Binder replacements at the surface of YgiN

The target is quinol monooxygenase YgiN from Cytophagales.

Target sequence: MALSTEQAFSQPKPQLVRMAQIVVDPAQLEAYNAALKEEIDASIRLEPGVLTLYAMSEKDNPTHITILEIYADSAAYKAHIQTPHFLKYKTGTKDMVTSLKLVETVPLIPGMKIKE

Starting binder sequence: NKEERDEEFMRALLSAIPDEAKAERVIRTVREDRREYIRKLRRALRRYPPDSPEVRRLFRDIAFFGRLLARLEALRRRFRRRRRRRRKQ

Backbone model:
């Protein structure tokens, strides 16, 4: 008949977790980093379903960038990719990106959060 | 490769657009970026030979935006047909 409180409480939505591995044209690196910052700042501010966009570069190889992406669910991801700020970044930096690899992942510990 | 990533993005974006209003906004954004890339190409051709990597990347990117626009416009037409049918009911 009706779902029990325990069953409803015990079935959280699966998070979507991936890594984007990006190589940037060295001549355009400063412009790329600025566009990425603008996109990430907007995403975190405007989209509650974007849980993490943690961007980092290799210490001695700054054109090699990894972004850890965590979305609340697949619907949050679908909403994210059609936002004006994401599209501005994605299409605006297209000529700056020389390589893109998307690594789908499985979280080893569900529900992990980046501690304050 | 980059072409495979581009096709995956195109498919994901088209499948995520829920209605005509969102399709319109996405079309406007992609059109604006395509116009900017054409301007980038004109500037690049003053500095680089046509077969340079810089110019070749711009040609490919402009072609990609053209293909994406064609599919977005087709999607918009499908939403417009759905709206007309609902109003008649």
């Amino acid at each position: 008949m009706a779902l029990s409180t325990e069953q409803a409480f015990s079935q959280p939505k699966p998070q979507l977790v991936r890594m984007a591995q990006i190589v940037v044209d060295p001549a355009q690196l400063e412009a790329y980093n600025a566009a990425l910052k603008e996109e990430i700042d907007a995403s975190i501010r405007l989209e509650p379903g974007v849980l993490t966009l943690y961007a980092m570069s290799e210490k001695d190889n700054p054109t090699h960038i990894t972004i850890l992406e965590i979305y609340a669910d697949s619907a949050a991801y679908k909403a994210h990719i059609q936002t004006p700020h994401f599209l501005k970044y994605k299409t605006g930096t297209k000529d700056m990106v020389t390589s893109l690899k998307l690594v789908e992942t499985v979280p080893l510990i569900p529900g992990m959060k980046i501690k304050e | 490769n980059k072409e495979e990533r581009d096709e995956e993005f195109m498919r994901a974006l088209l499948s995520a657009i829920p209605d005509e209003a969102k399709a319109e906004r996405v079309i406007r954004t992609v059109r604006e970026d395509r116009r900017e890339y054409i301007r980038k190409l004109r500037r690049a051709l003053r500095r680089y030979p046509p077969d340079s990597p810089e110019v070749r990347r711009l040609f490919r990117d402009i072609a990609f935006f053209g293909r994406l626009l064609a599919r977005l416009e087709a999607l918009r037409r499908r939403f417009r047909r759905r709206r007309r049918r609902r109003r008649k009911q």

All structures and outcomes are computed rather than measured, with each effect drawn from a comparison of predicted interfaces.

Problem: The starting binder is the first parent sequence, the best design so far. What follows from Y to E at position 37 and K to H at position 40, in helix 2?

Solution: Predicted binding is weaker. Binder Y37 hydrogen-bonds to target D95 and the backbone of T91, G92, K94 and D95, while binder K40 salt-bridges to that aspartate. The variant cannot be placed reliably, but glutamate may repel target D95.

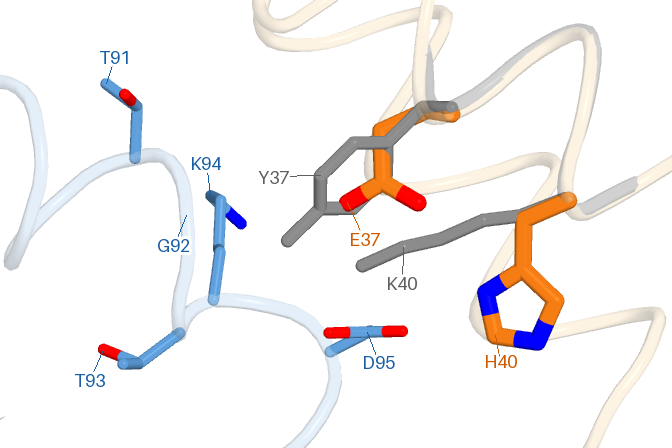
Y to E at position 37 and K to H at position 40, overlaid on the parent pose near target T91 and D95, with old side chains gray, new ones orange and target residues blue. The close-ups each come from a single predicted structure, whose polar contacts are dashed; the text counts only contacts that most of the models share.

Problem: What about K to E at position 40 with L to F at position 58, in helices 2 and 3?

Solution: The variant comes out behind in the prediction. Both original residues contact target D95. The new arrangement is uncertain, though reversing the charge could turn attraction into repulsion.

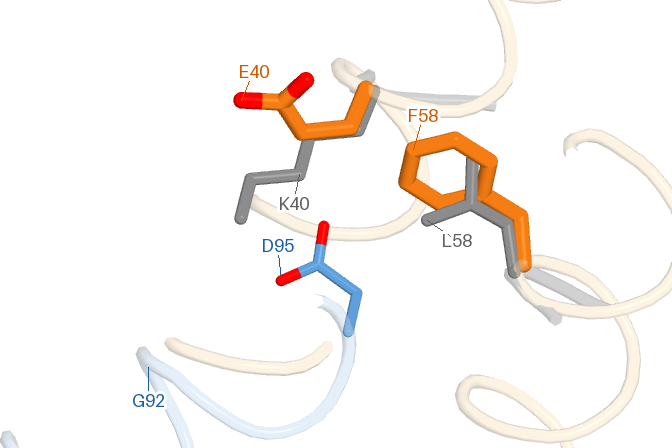
K to E at position 40 and L to F at position 58, overlaid near target G92 and D95.

Problem: How does helix 1 respond to K to E at position 2 and F to D at position 9?

Solution: Modelled binding weakens. Binder K2 hydrogen-bonds to target K94's backbone, and binder F9 rests against target F86 and K90. Aspartate probably suits that greasy contact poorly, although no dependable structure shows this.

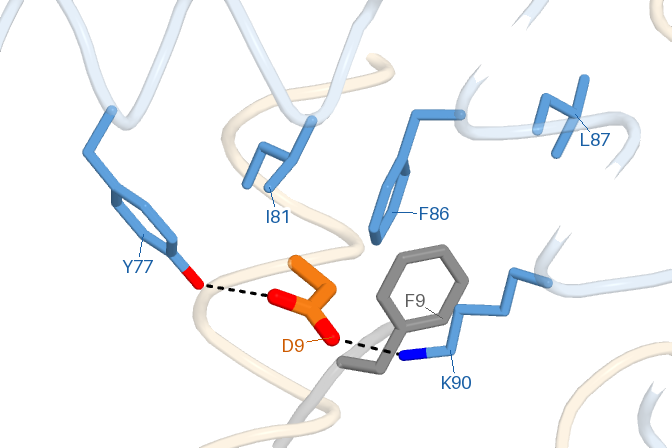
F to D at position 9, near target F86, L87 and K90.

Problem: What comes of K to Q at position 2 and A to S at position 16, both in helix 1?

Solution: This pair falls behind in the prediction. Binder A16 nestles against target K78 and I81, where a hydroxyl may be unwelcome. With the variant's placement unresolved, neither replacement can be singled out.

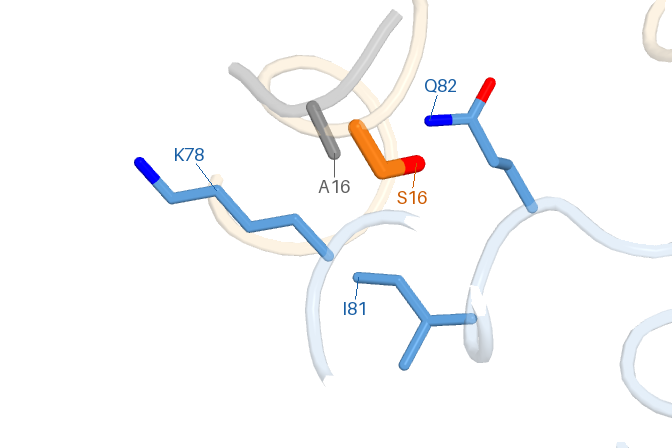
A to S at position 16, overlaid near target K78, I81 and Q82.

Problem: And R to K at position 5 with A to G at position 16, in the same helix?

Solution: Predicted binding is weaker. Binder R5 lies against target L100. The new contacts are unclear, but lysine shortens that reach, and glycine removes a packing methyl group and may loosen the helix.

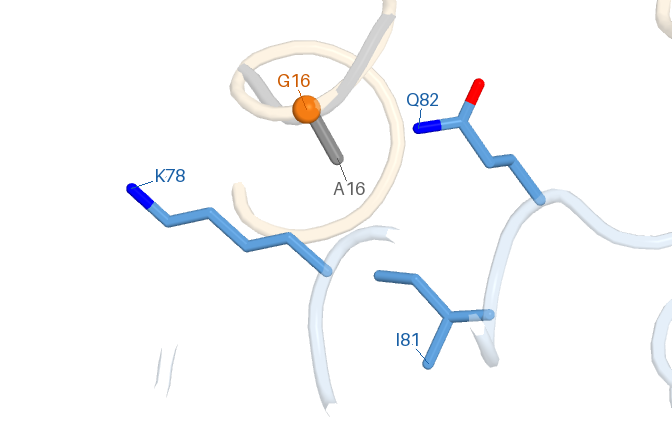
A to G at position 16, overlaid near target K78, I81 and Q82.

Problem: What if helix 3 takes R to K at position 57 and F to I at position 64?

Solution: The variant trails in the prediction. Binder R57 salt-bridges to target D25, and binder F64 leans on target K94. Shorter side chains might miss these partners, though the pose is uncertain.

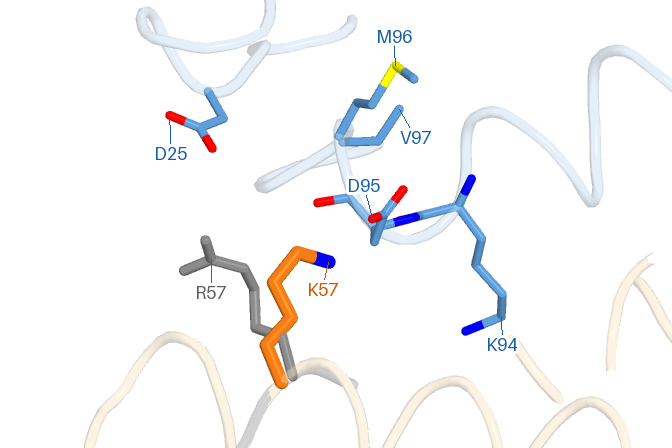
R to K at position 57, overlaid near target D25.

Problem: How do R to I at position 5 and F to E at position 64 fare?

Solution: Binding is predicted to weaken. The original residues pack against target L100 and K94, respectively. No trustworthy pose emerges, but an opposite charge may be no substitute for a ring along lysine's hydrocarbon stem.

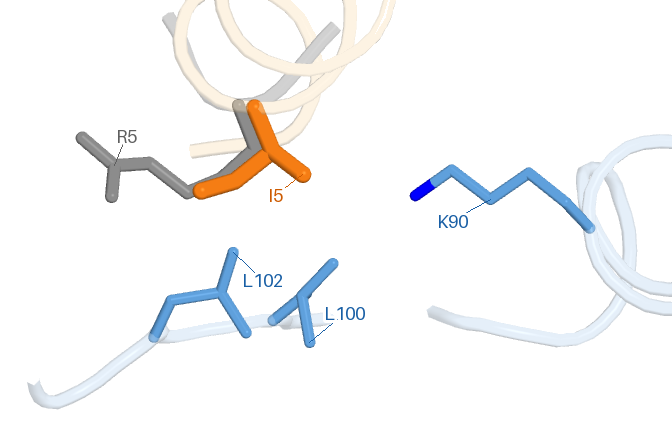
R to I at position 5, near target K90 and L100.

Problem: What follows from V to G at position 26, in helix 2, and D to E at position 61, in helix 3?

Solution: They come out behind in the prediction. Binder V26 touches target L87, and binder D61 salt-bridges to target K94. Charge is preserved, so lost packing or altered reach may matter, but the new contacts are unknown.

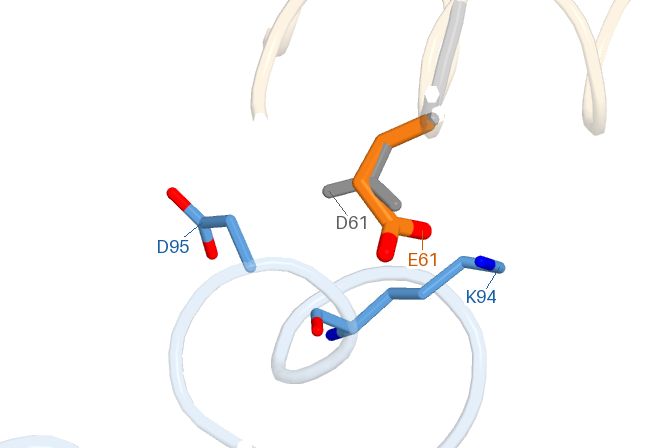
D to E at position 61, overlaid near target K94 and D95.

Problem: What about Y to L at position 37 with F to A at position 65, in helices 2 and 3?

Solution: Computed binding is weaker. Leucine cannot supply tyrosine's side-chain hydrogen bonds, and alanine lacks the ring that binder F65 sets against target T91 and K94. Without a reliable pose, either loss is a plausible cause.

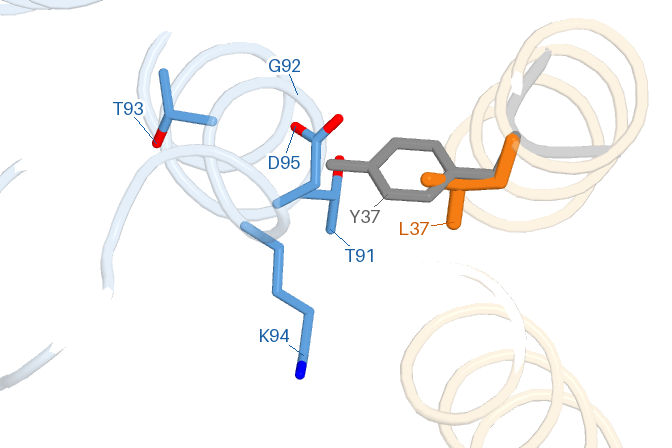
Y to L at position 37, overlaid near target T91, G92 and D95.

Problem: How do R to H at position 5 and F to V at position 64 compare?

Solution: The parent sequence stays ahead in the prediction. Both replacements shrink side chains that meet target L100 or K94, possibly thinning the packing, although the variant's placement is doubtful.

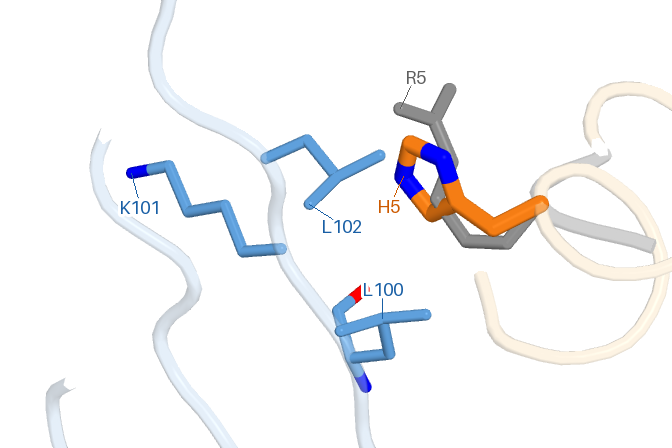
R to H at position 5, near target L100.

Problem: What happens with D to E at position 6, in helix 1, and D to N at position 33, in helix 2?

Solution: Predicted binding weakens. Binder D6 salt-bridges to target K94, and binder D33 hydrogen-bonds to target T91. Both replacements could in principle keep those bonds, and the uncertain pose leaves the result unexplained.

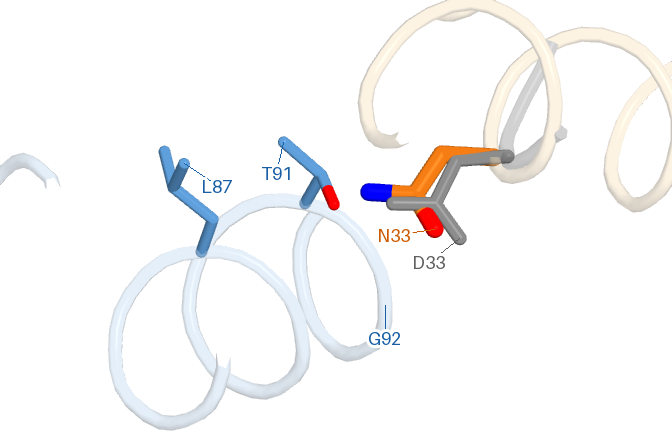
D to N at position 33, overlaid near target L87 and T91.

Problem: What about K to Q at position 22, in helix 2, with D to H at position 61?

Solution: Predicted binding is much stronger, and this variant becomes the parent sequence. Binder Q22 keeps the packing against target Q82 and adds a hydrogen bond. Binder H61 gives up the salt bridge to target K94, but lies against K94 and D95 and hydrogen-bonds to T91's backbone.

Elsewhere, binder R5 gains packing and a backbone hydrogen bond at target V97, and binder F9 reaches target L87. Binder K2 and D33 lose their hydrogen bonds, and K2 no longer sits near the like charge of target K94. Better-placed polar groups may explain the gain, but neither replacement is tested alone.

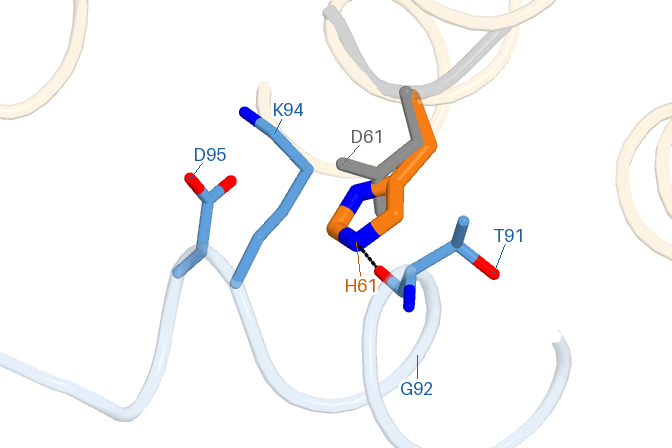
D to H at position 61, with the old binder overlaid on the new pose near target T91, K94 and D95.

Problem: How does this parent sequence take R to M at position 5 and D to Q at position 6?

Solution: The variant comes out far behind in the prediction. Binder M5 touches target S99 and L100 but loses the hold on V97. Binder Q6 only grazes target K94, and binder H61 stops packing against target D95. The missing salt bridge at position 6 may be especially costly.

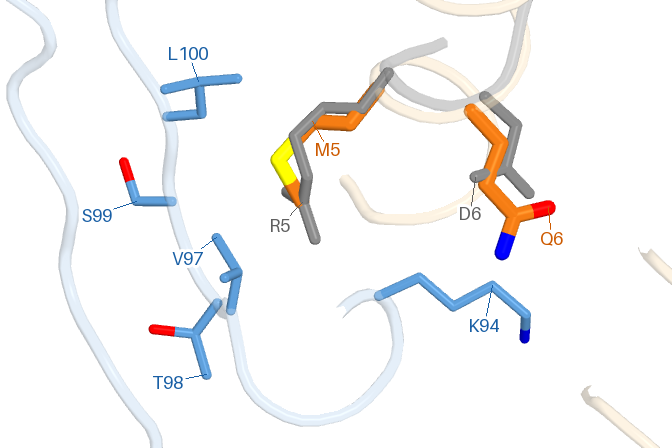
R to M at position 5 and D to Q at position 6, near target K94, V97 and L100.

Problem: What comes of T to M at position 29, in helix 2, and H to Y at position 61?

Solution: Modelled binding is much weaker. Binder T29 fits against target P84 and L87, while binder H61 bonds to target T91's backbone. Larger residues may crowd these sites, though the variant has no settled placement.

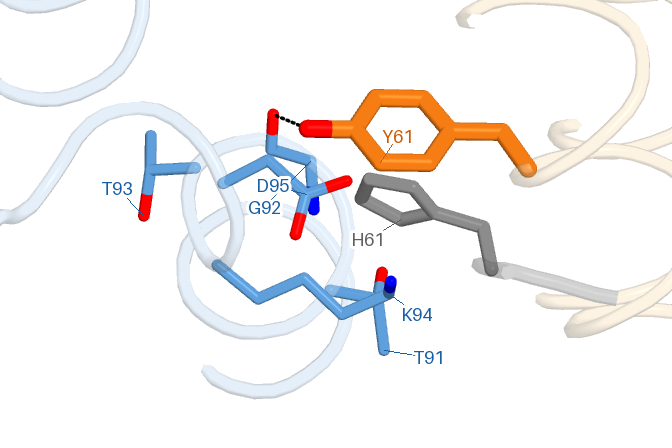
H to Y at position 61, near target T91, K94 and D95.

Problem: And A to E at position 12, in helix 1, with Y to W at position 37?

Solution: This variant comes out ahead in the prediction and becomes the parent sequence. Where alanine only brushes target I81, binder E12 packs against target I81 and Y77 and hydrogen-bonds to the tyrosine. Binder Y37 by now hardly reaches target G92, whereas tryptophan rests on it. Both larger residues may fill unused space.

Meanwhile, binder F9 gains contact with target T91, and binder D33 with target K88. At target D95, binder H61 trades packing for a hydrogen bond, and binder R60 loses a salt bridge.

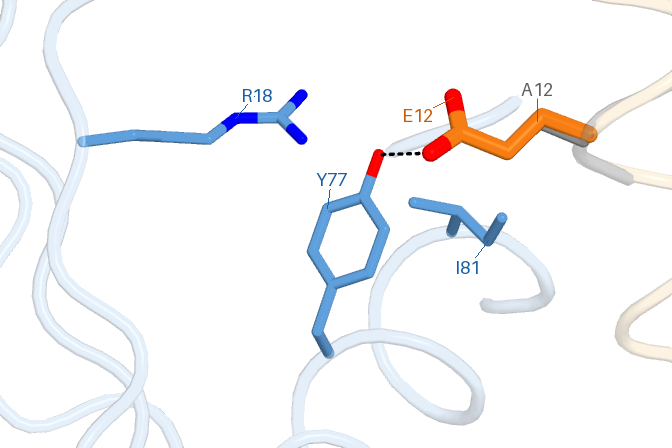
A to E at position 12, near target R18, Y77 and I81.

Problem: What follows from D to E at position 6 and D to S at position 33?

Solution: Predicted binding is weaker. Binder E6 keeps the salt bridge to target K94, but serine loses the contact with target K88, and binder R5 no longer packs against target V97. The lost packing may account for the decline.

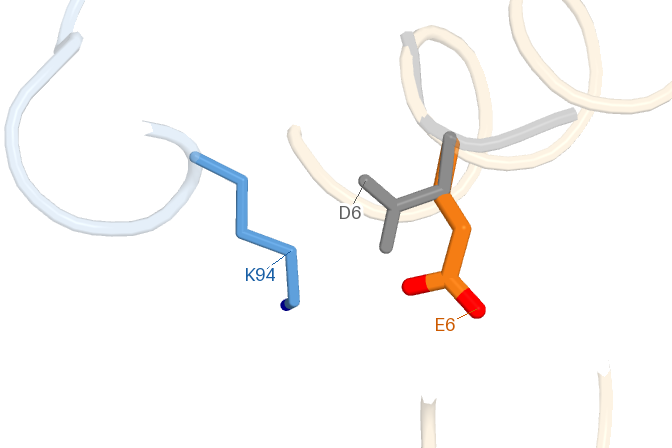
D to E at position 6, near target K94.

Problem: How do K to Q at position 2 and R to L at position 5 fare?

Solution: The prediction is about level, so the parent sequence stays. Binder L5 keeps target L100 but loses V97. Binder Q2 hydrogen-bonds to target K94's backbone, whereas the old lysine only skims target D95. Gain and loss may cancel.

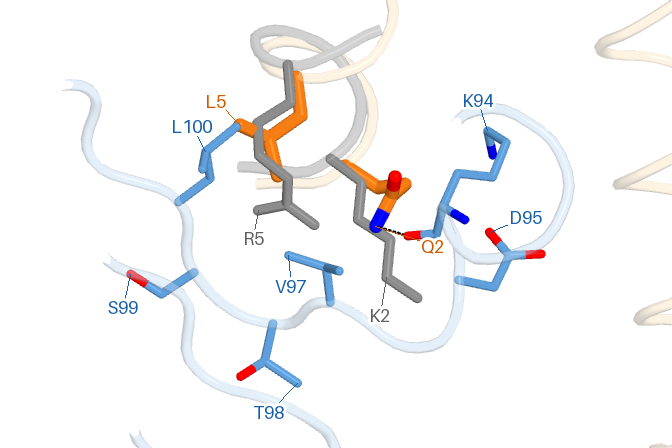
K to Q at position 2 and R to L at position 5, near target K94, V97 and L100.

Problem: What about F to R at position 9 with E to D at position 12?

Solution: They fall far behind in the prediction. Binder F9 sits among target L87, K90 and T91, and binder E12 reaches target Y77. The new pose is unreliable, but arginine may suit the ring's site poorly, and aspartate may fall short.

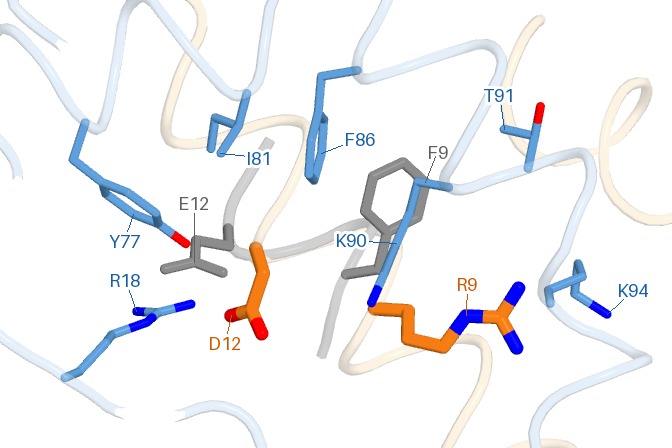
F to R at position 9 and E to D at position 12, overlaid near target Y77, K90 and T91.

Problem: What happens with L to W at position 13, in helix 1, and P to H at position 18, in the following loop?

Solution: Predicted binding is much weaker. Binder L13 fits against target Q82 and L87, whereas tryptophan meets target L46, P84 and H85, hydrogen-bonding to the last. Binder H18 loses proline's faint touch on target Q82. The pose shifts, perhaps to accommodate the bulky ring, and binder R5 loses target V97 and L100.

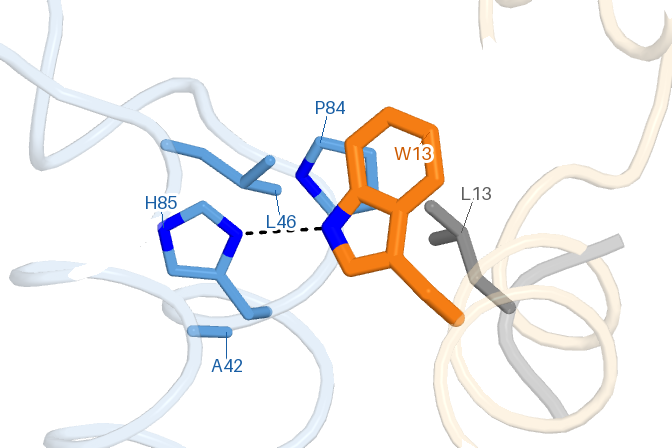
L to W at position 13, with the old binder overlaid on the new pose near target L46, P84 and H85.

The best design, far ahead of the start in the prediction, carries A to E at position 12, K to Q at position 22, Y to W at position 37 and D to H at position 61.

Final binder sequence: NKEERDEEFMRELLSAIPDEAQAERVIRTVREDRREWIRKLRRALRRYPPDSPEVRRLFRHIAFFGRLLARLEALRRRFRRRRRRRRKQ

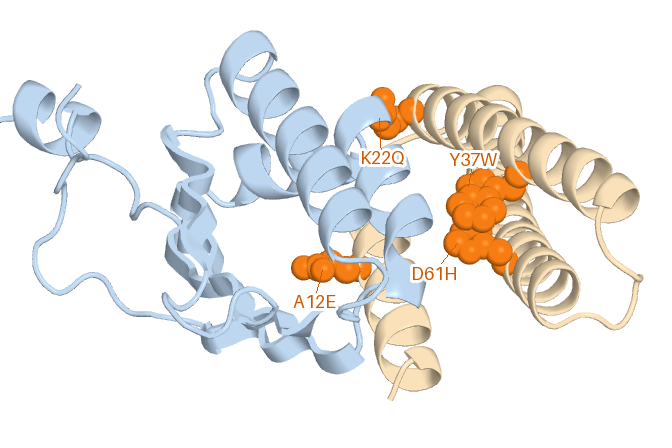
The final complex, with the target pale blue, the binder pale orange and side chains that differ from the start as orange spheres.

The predictions favor a binder that covers the target's helical surface from Y77 to D95. Nonpolar packing comes from an aromatic F9, a medium-sized L13 and a small A16 on the binder, with its F64 and F65 rings around target T91.

Around these, they favor polar groups with suitable reach: binder D6 for target K94, binder E12 for target Y77, binder Q22 for target Q82, and binder H61 for target T91 and D95. Binder W37 offers target G92 a broad ring. Binder R5 holds target V97 and L100, although leucine is tolerated there alongside binder Q2.

Because replacements come in pairs, these individual preferences are inferences. With that limit, the predictions argue against charge at binder position 9, a neutral residue at 6, extra bulk at 13, 29 or 61, serine or glycine at 16, and removing the aromatic rings at 37, 64 or 65.